The target is a cyclophilin TM1367-like domain-containing protein from a Candidatus Bathyarchaeota archaeon.

Target sequence: MAVSKIPVKIIVEGLEESEGVLARILSPRTVDAIVRLLPLEGRAGVWQGGVYFAVPLKMGAEKPRETVKMGDLAYWPLGSAFCIFFEDMRPHTPVNLIGQITGSIEVFRRVRSGMRIRVERRID

Starting nanobody, numbered sequentially along the chain: EVQLQASGGGLVQAGGSLRLSCAASRSLSDFNFVGWYRQAPGKQRELVASILPFGVTNYPDSVKGRFAISRDNAENTVYLQMNSLKPEDTAVYYCNTFTLSSSSFWGQGTQVTVSS

Predicted starting complex, target first:
């Protein structure tokens, strides 16, 4: 039995932590696969409007979106990566939406390339 | 803007190897994605290898275990080592890079022909 929404903590090396929620309704197969792999960790890549890190998950498109909103969490199939968007944008390749930030979004504007990001299920 | 130049193609016997190179006119660390694609006559262009800034690589099942992508940051060059080549690997091979917030940049292709 899968929980419809899964709260997570998002921890960036040297910065204050933030929070989010993964939502199965957005991309059920992708969210289930990500939840089974939590905790996830990697080195940050950056672009204008977001950050990402590679994850050990190889999945194709699921309900792919060509636009995202500030605060969206997504899986990027082409890059096999967990993405955090802090601006509205049109990603160059489509993404599978998986959730939303519920804590500070502003912390992600300070992430630099190479910083460690960890996402783990929030218990309590 | 970046210019990409792919090279290293040629004619090779089935079971053989080739190493392709993609030289970039500026640092590839400025980009989120570097990939090798191929296109055979009458077919869609398909991704055969990709590499992210911190060395994470991905391959489709059709080439997994036979192809290896690597990066030389000092040379601004990405390589595709192709082993155990098969006639179905015959195609023009292209390299590509982009950031998620920008457009793609493509190199000129290099022909790989695998004979039986």
């Amino acid at each position: 039995m899968a929980v419809s929404k899964i709260p997570v903590k998002i921890i960036v090396e040297g910065l204050e932590e933030s929070e989010g929620v993964l939502a199965r309704i957005l991309s059920p197969r992708t969210v289930d696969a990500i939840v089974r792999l939590l905790p996830l960790e990697g080195r940050a890549g950056v672009w204008q409007g977001g950050v990402y890190f590679a994850v050990p998950l190889k999945m194709g498109a699921e309900k792919p979106r060509e636009t995202v909103k500030m605060g969206d969490l997504a899986y990027w199939p082409l890059g096999s990566a967990f993405c955090i968007f802090f601006e509205d944008m049109r990603p160059h390749t489509p993404v599978n939406l998986i959730g939303q930030i519920t804590g500070s979004i502003e912390v992600f504007r300070r992430v630099r390339s190479g910083m460690r990001i960890r996402v783990e299920r929030r218990i309590d | 803007e970046v210019q990409l130049q792919a090279s290293g193609g040629g004619l090779v016997q089935a079971g053989g190897s080739l190493r392709l190179s993609c030289a970039a006119s500026r640092s590839l660390s400025d980009f989120n994605f570097v990939g090798w694609y191929r296109q055979a006559p009458g077919k869609q262009r398909e991704l055969v290898a990709s590499i992210l800034p911190f060395g994470v690589t991905n391959y489709p099942d059709s080439v997994k275990g036979r192809f290896a992508i690597s990066r030389d940051n000092a040379e601004n060059t990405v390589y595709l080592q192709m082993n155990s080549l098969k006639p179905e690997d015959t195609a023009v091979y292209y390299c590509n890079t982009f950031t998620l917030s920008s457009s793609s940049f493509w190199g000129q292709g290099t022909q790989v022909t695998v004979s039986s």

Every structure here is a model, so each effect on binding is a prediction rather than a measurement.

The first step was T99→L in the binder's CDR3, where threonine only grazed target H92. The substitution was computed to be about neutral and was not kept. Leucine stayed just as peripheral, probably leaving its extra bulk little to do.

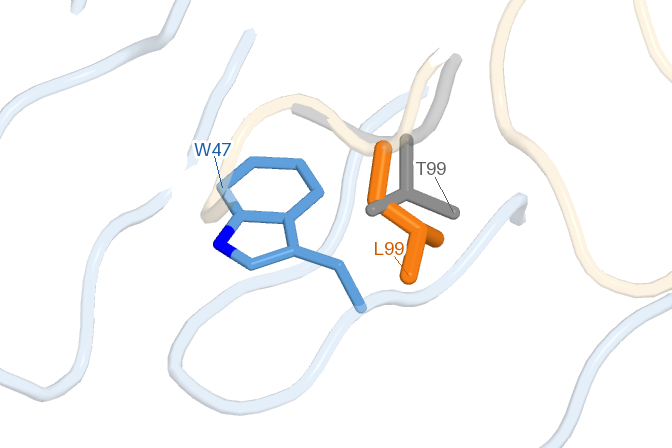
T99→L near target W47, with the old side chain in gray, the new one in orange and the target in blue. Throughout, dashed lines are the polar contacts of just the one model drawn; some don't hold up in repeat predictions, and the text doesn't count them.

The next step combined P53→Q in CDR2 with L100→M in CDR3. Proline had rested on target Y52, while leucine lay against target W47, W76, F85 and P91 and shared a backbone hydrogen bond with H92. Computed to be strongly favorable, the pair gave a new running best. Glutamine hydrogen-bonded to target Y52 and S113, and methionine kept leucine's contacts except F85. New polar bonds and a more flexible hydrophobic side chain could both have helped, but their shares could not be separated.

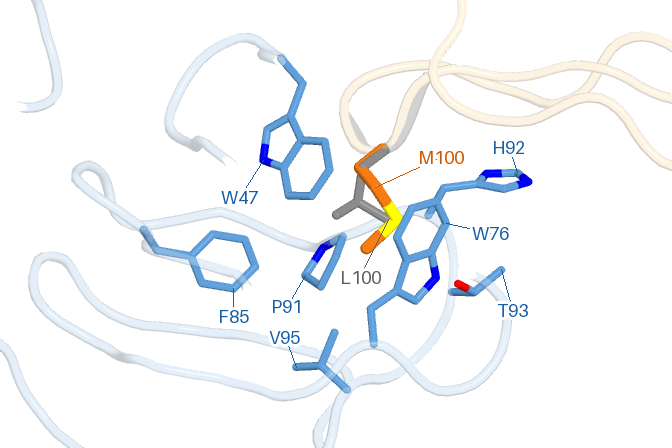
L100→M among target W47, W76, F85, P91 and H92.

S102→R replaced a CDR3 serine whose backbone hydrogen-bonded to target H92. It was computed to be unfavorable and was dropped. Arginine barely reached H92 and the bond was gone, suggesting that the long, charged side chain disturbed the loop.

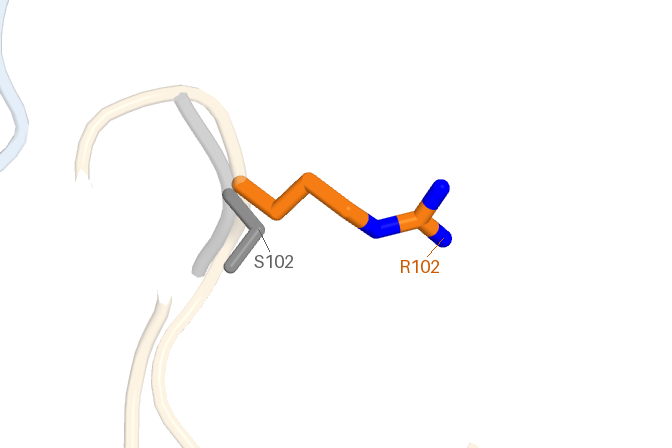
S102→R, with no target residue close enough to be drawn.

M100→L then came with S103→P. Methionine had contacted target W47, W76, P91 and H92, while serine only brushed H92. The computed effect was strongly unfavorable. Leucine regained target F85, but binder N32 and S102 lost their hydrogen bonds to target V46 and H92, respectively. Proline may have constrained the loop, though the return to leucine could also have been responsible.

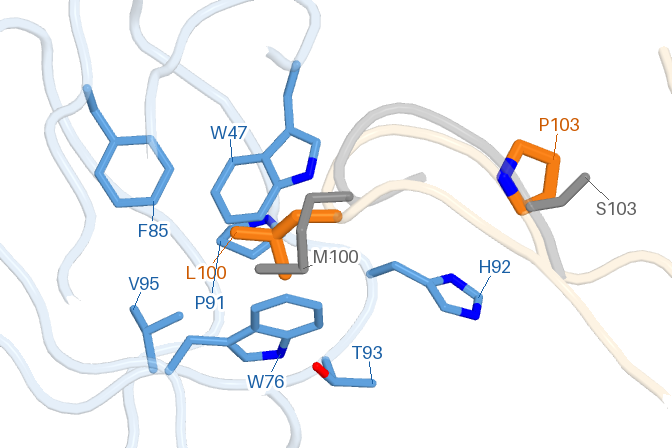
M100→L and S103→P, with target W47, W76, F85, P91 and H92.

F98→Y added a hydroxyl to a CDR3 ring nestled against target W76, L78 and H92. This small change was computed to be strongly unfavorable. No reliable binding arrangement emerged, so the reason was uncertain, but the site may have had no room or partner for a polar group.

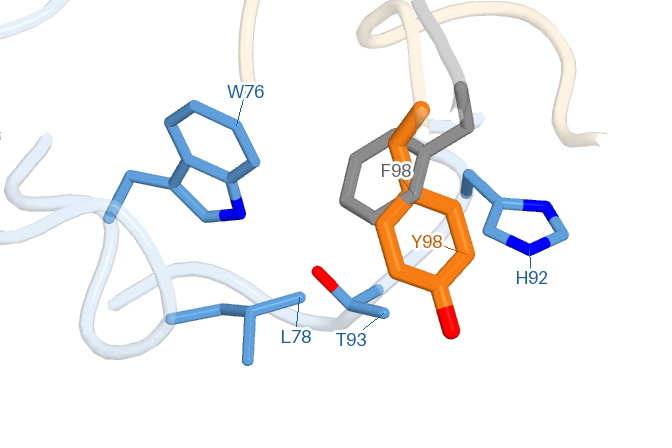
F98→Y beside target W76, L78 and H92.

The following step paired Q53→L with S101→T. Glutamine had hydrogen-bonded to target Y52 and S113, and serine lay against target Q48. Together they were computed to be strongly unfavorable, and the binder could not be placed with confidence. Leucine cannot make glutamine's side-chain hydrogen bonds, although threonine's extra methyl might also have interfered.

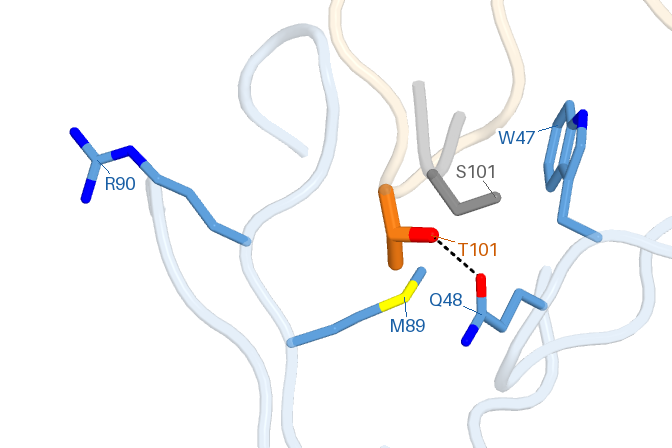
S101→T near target W47, Q48, M89 and R90.

Q53→K and F98→L altered the same glutamine and the ring lying on target W76, L78 and H92. The computed result was strongly unfavorable, again without a trustworthy model of the complex. With a charge added at one contact and a ring removed at another, neither substitution could be singled out.

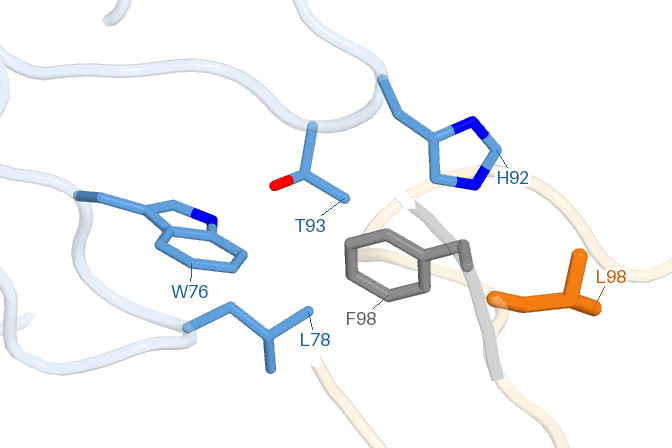
F98→L laid onto the earlier design's pose, beside target W76, L78 and H92.

In CDR2, Y59→P replaced a residue that hydrogen-bonded through its backbone to target K58. It was computed to make little difference, and the running best stood. Proline kept the bond, which suggested that the tyrosine ring was dispensable. Nearby gains and losses may have balanced: binder L52 reached target Y52 and W76, while binder Q53 lost its bond to Y52.

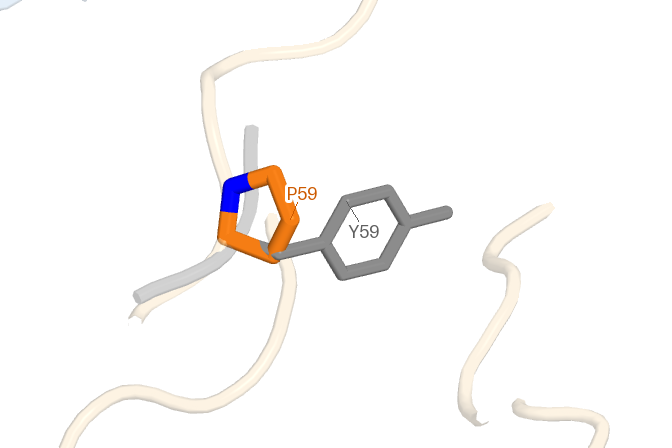
Y59→P, with no target residue near enough to appear.

F98→Q put an amide in place of the ring against target W76, L78 and H92. This was computed to be strongly unfavorable, and the binder's placement became uncertain. A flexible polar side chain was probably a poor match for that largely hydrophobic patch.

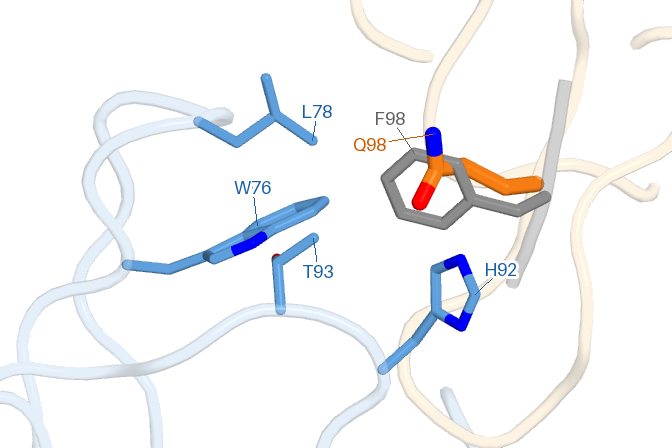
F98→Q next to target W76, L78 and H92.

Next came N32→I in CDR1 together with S103→M. Asparagine had hydrogen-bonded to target Y52 and the V46 backbone while resting on W47 and Y52, whereas serine hardly touched H92. The pair was computed to be strongly unfavorable and yielded no dependable arrangement. Losing the well-connected amide was a plausible cause, though it was not isolated.

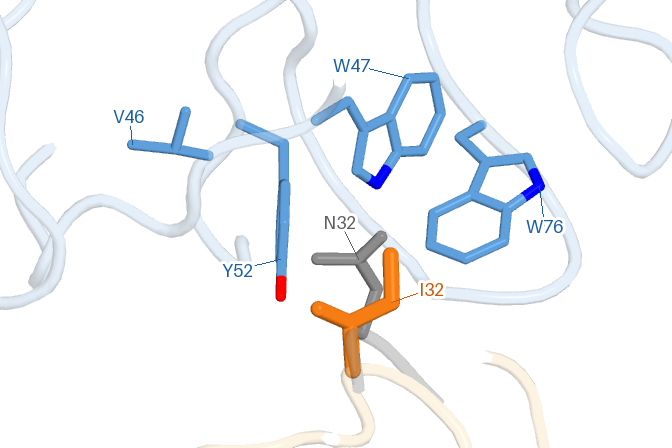
N32→I among target V46, W47, Y52 and W76.

V56→G removed a CDR2 side chain that sat against target A54. The substitution was computed to be favorable and joined the running best. Glycine scarcely touched A54, but binder L52 now lay against target Y52, and binder K64 was no longer close to the like-charged target K58. Binder Q53 lost its bond to Y52. Glycine may have let the loop settle more comfortably, although similar shifts had brought no gain with Y59→P.

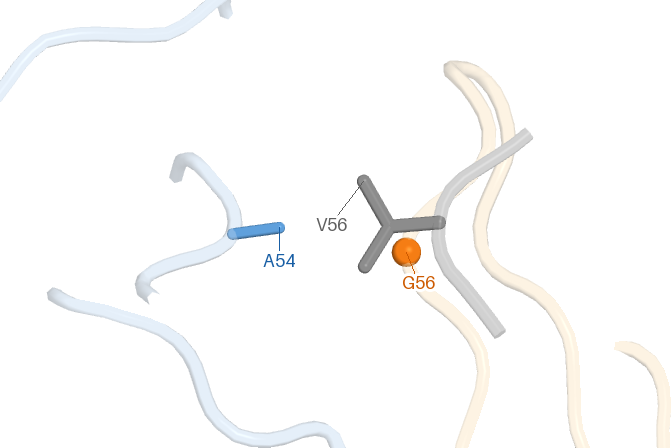
V56→G beside target A54.

F98→L was then tried alone, replacing the ring against target W76, L78 and H92. It was computed to be strongly unfavorable. Leucine still reached W76 and H92 but not L78. Along with the tyrosine and glutamine results, this suggested that the site needed phenylalanine's broad, flat shape as well as its hydrophobicity.

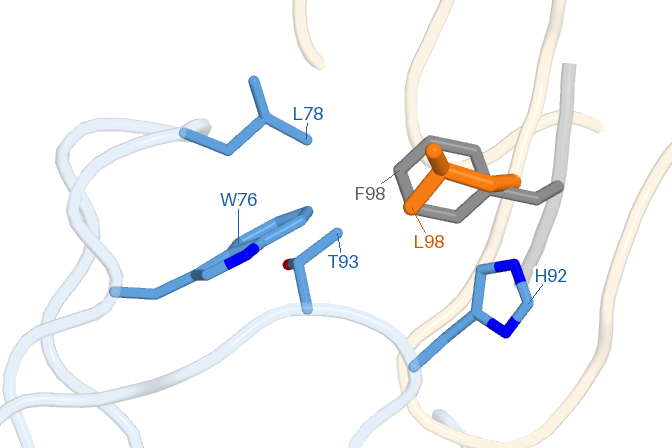
F98→L with target W76, L78 and H92.

S102→R returned on the updated running best, where the serine backbone still bonded to target H92. This time the computed effect was strongly unfavorable. Arginine preserved that bond, but binder S104 lost its own to H92. In both attempts, arginine seemed to loosen the loop's hold on this histidine.

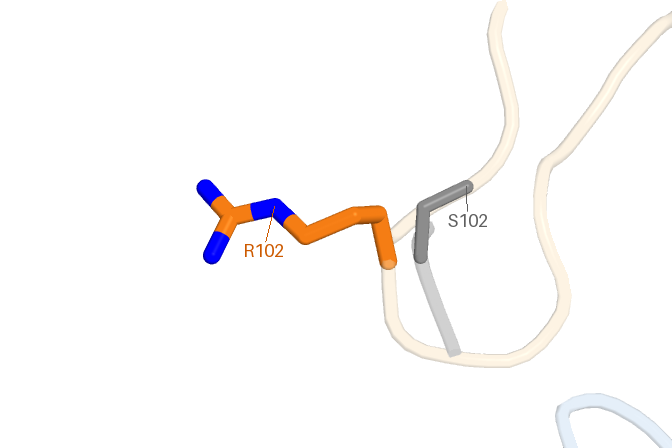
S102→R, shown without target residues because none lies close enough.

Another step combined F98→L and S102→R, changing both the ring on target W76, L78 and H92 and the serine bonded to H92. The combination was computed to be strongly unfavorable. Leucine retained all three neighbors here, but binder positions 102 and 104 both lost their hydrogen bonds to H92. Touching the same residues apparently did not guarantee an equally good fit.

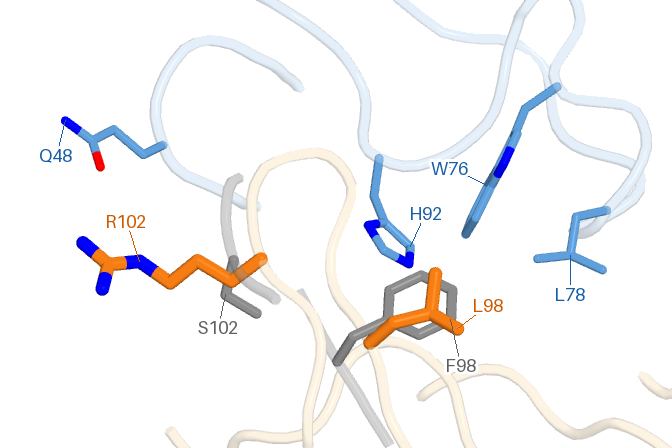
F98→L and S102→R, with target Q48, W76, L78 and H92.

T99→N revisited the threonine at the edge of target H92. Its computed effect was negligible, and it was not carried forward. Asparagine remained peripheral. Binder S101 gained contacts with target W47 and Q48, including a hydrogen bond to the Q48 backbone, perhaps offsetting the loss of binder S104's bond to H92.

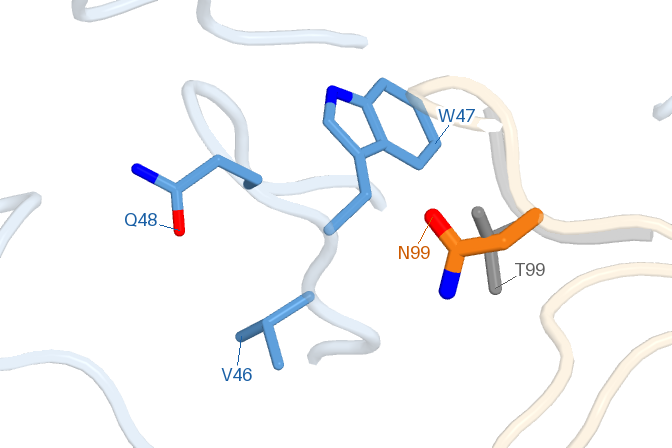
T99→N near target V46, W47 and Q48.

N32→D gave a negative charge to the residue that lay on target W47 and Y52 and hydrogen-bonded to Y52 and the V46 backbone. It was computed to be unfavorable. Aspartate kept the packing and a bond to Y52 but lost the one to V46. Asparagine had probably donated that hydrogen bond, which a charged carboxylate cannot do.

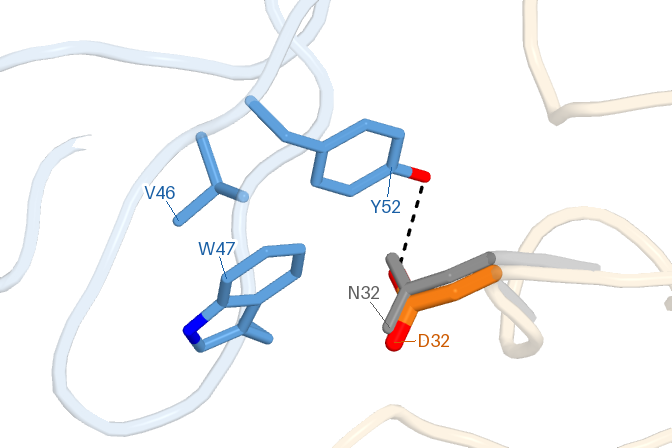
N32→D beside target V46, W47 and Y52.

F54→W enlarged a CDR2 ring that rested on target R43, A44, S113 and G114. Computed to be favorable, it became part of the running best. Tryptophan lay against R43, S113 and G114 and added hydrogen bonds to S113 and the A44 backbone. A larger ring with a hydrogen-bond donor likely suited this partly polar surface, even though binder M100 lost contact with target P91 and binder K64 again approached target K58.

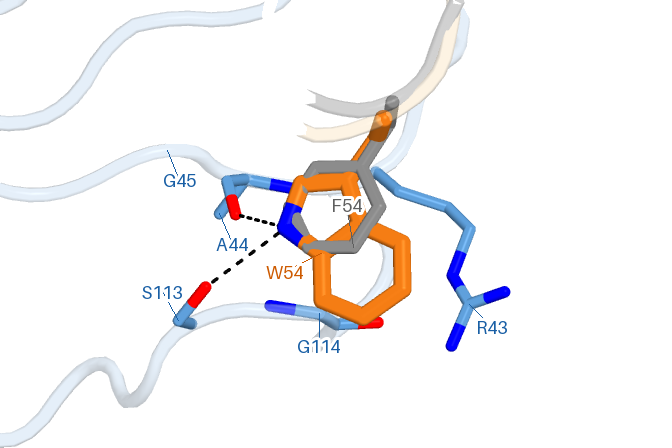
F54→W among target R43, A44, G45, S113 and G114.

The best design overall carried P53→Q, F54→W, V56→G and L100→M. Together they were computed to be strongly favorable relative to the start, with a confidently modeled interface.

Final sequence: EVQLQASGGGLVQAGGSLRLSCAASRSLSDFNFVGWYRQAPGKQRELVASILQWGGTNYPDSVKGRFAISRDNAENTVYLQMNSLKPEDTAVYYCNTFTMSSSSFWGQGTQVTVSS

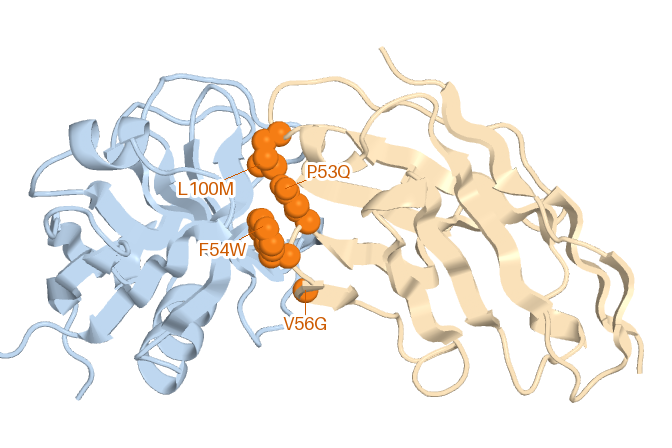
The whole final complex, with the target in pale blue, the binder in pale orange and side chains that differ from the start as orange spheres.

For this target, the predictions favored a hydrophobic core with well-placed hydrogen bonds around it. Binder F33 and F98 covered target W76 and L78, and no tested replacement matched phenylalanine at 98. Binder M100 lay against target W47 and W76, while its backbone and serines 102 and 104 held target H92. In CDR1, the models preferred a neutral amide at 32, able to bond to the target V46 backbone.

In CDR2, they favored tryptophan at 54 against target R43, A44 and S113, and glycine at 56. Glutamine at 53 bonded to target S113, although its predicted benefit was seen only together with methionine at 100. Binder positions 59 and 99 tolerated the substitutions tried, without gain. The changes to avoid, by these predictions, were tyrosine, glutamine or leucine at 98, arginine at 102 and aspartate at 32.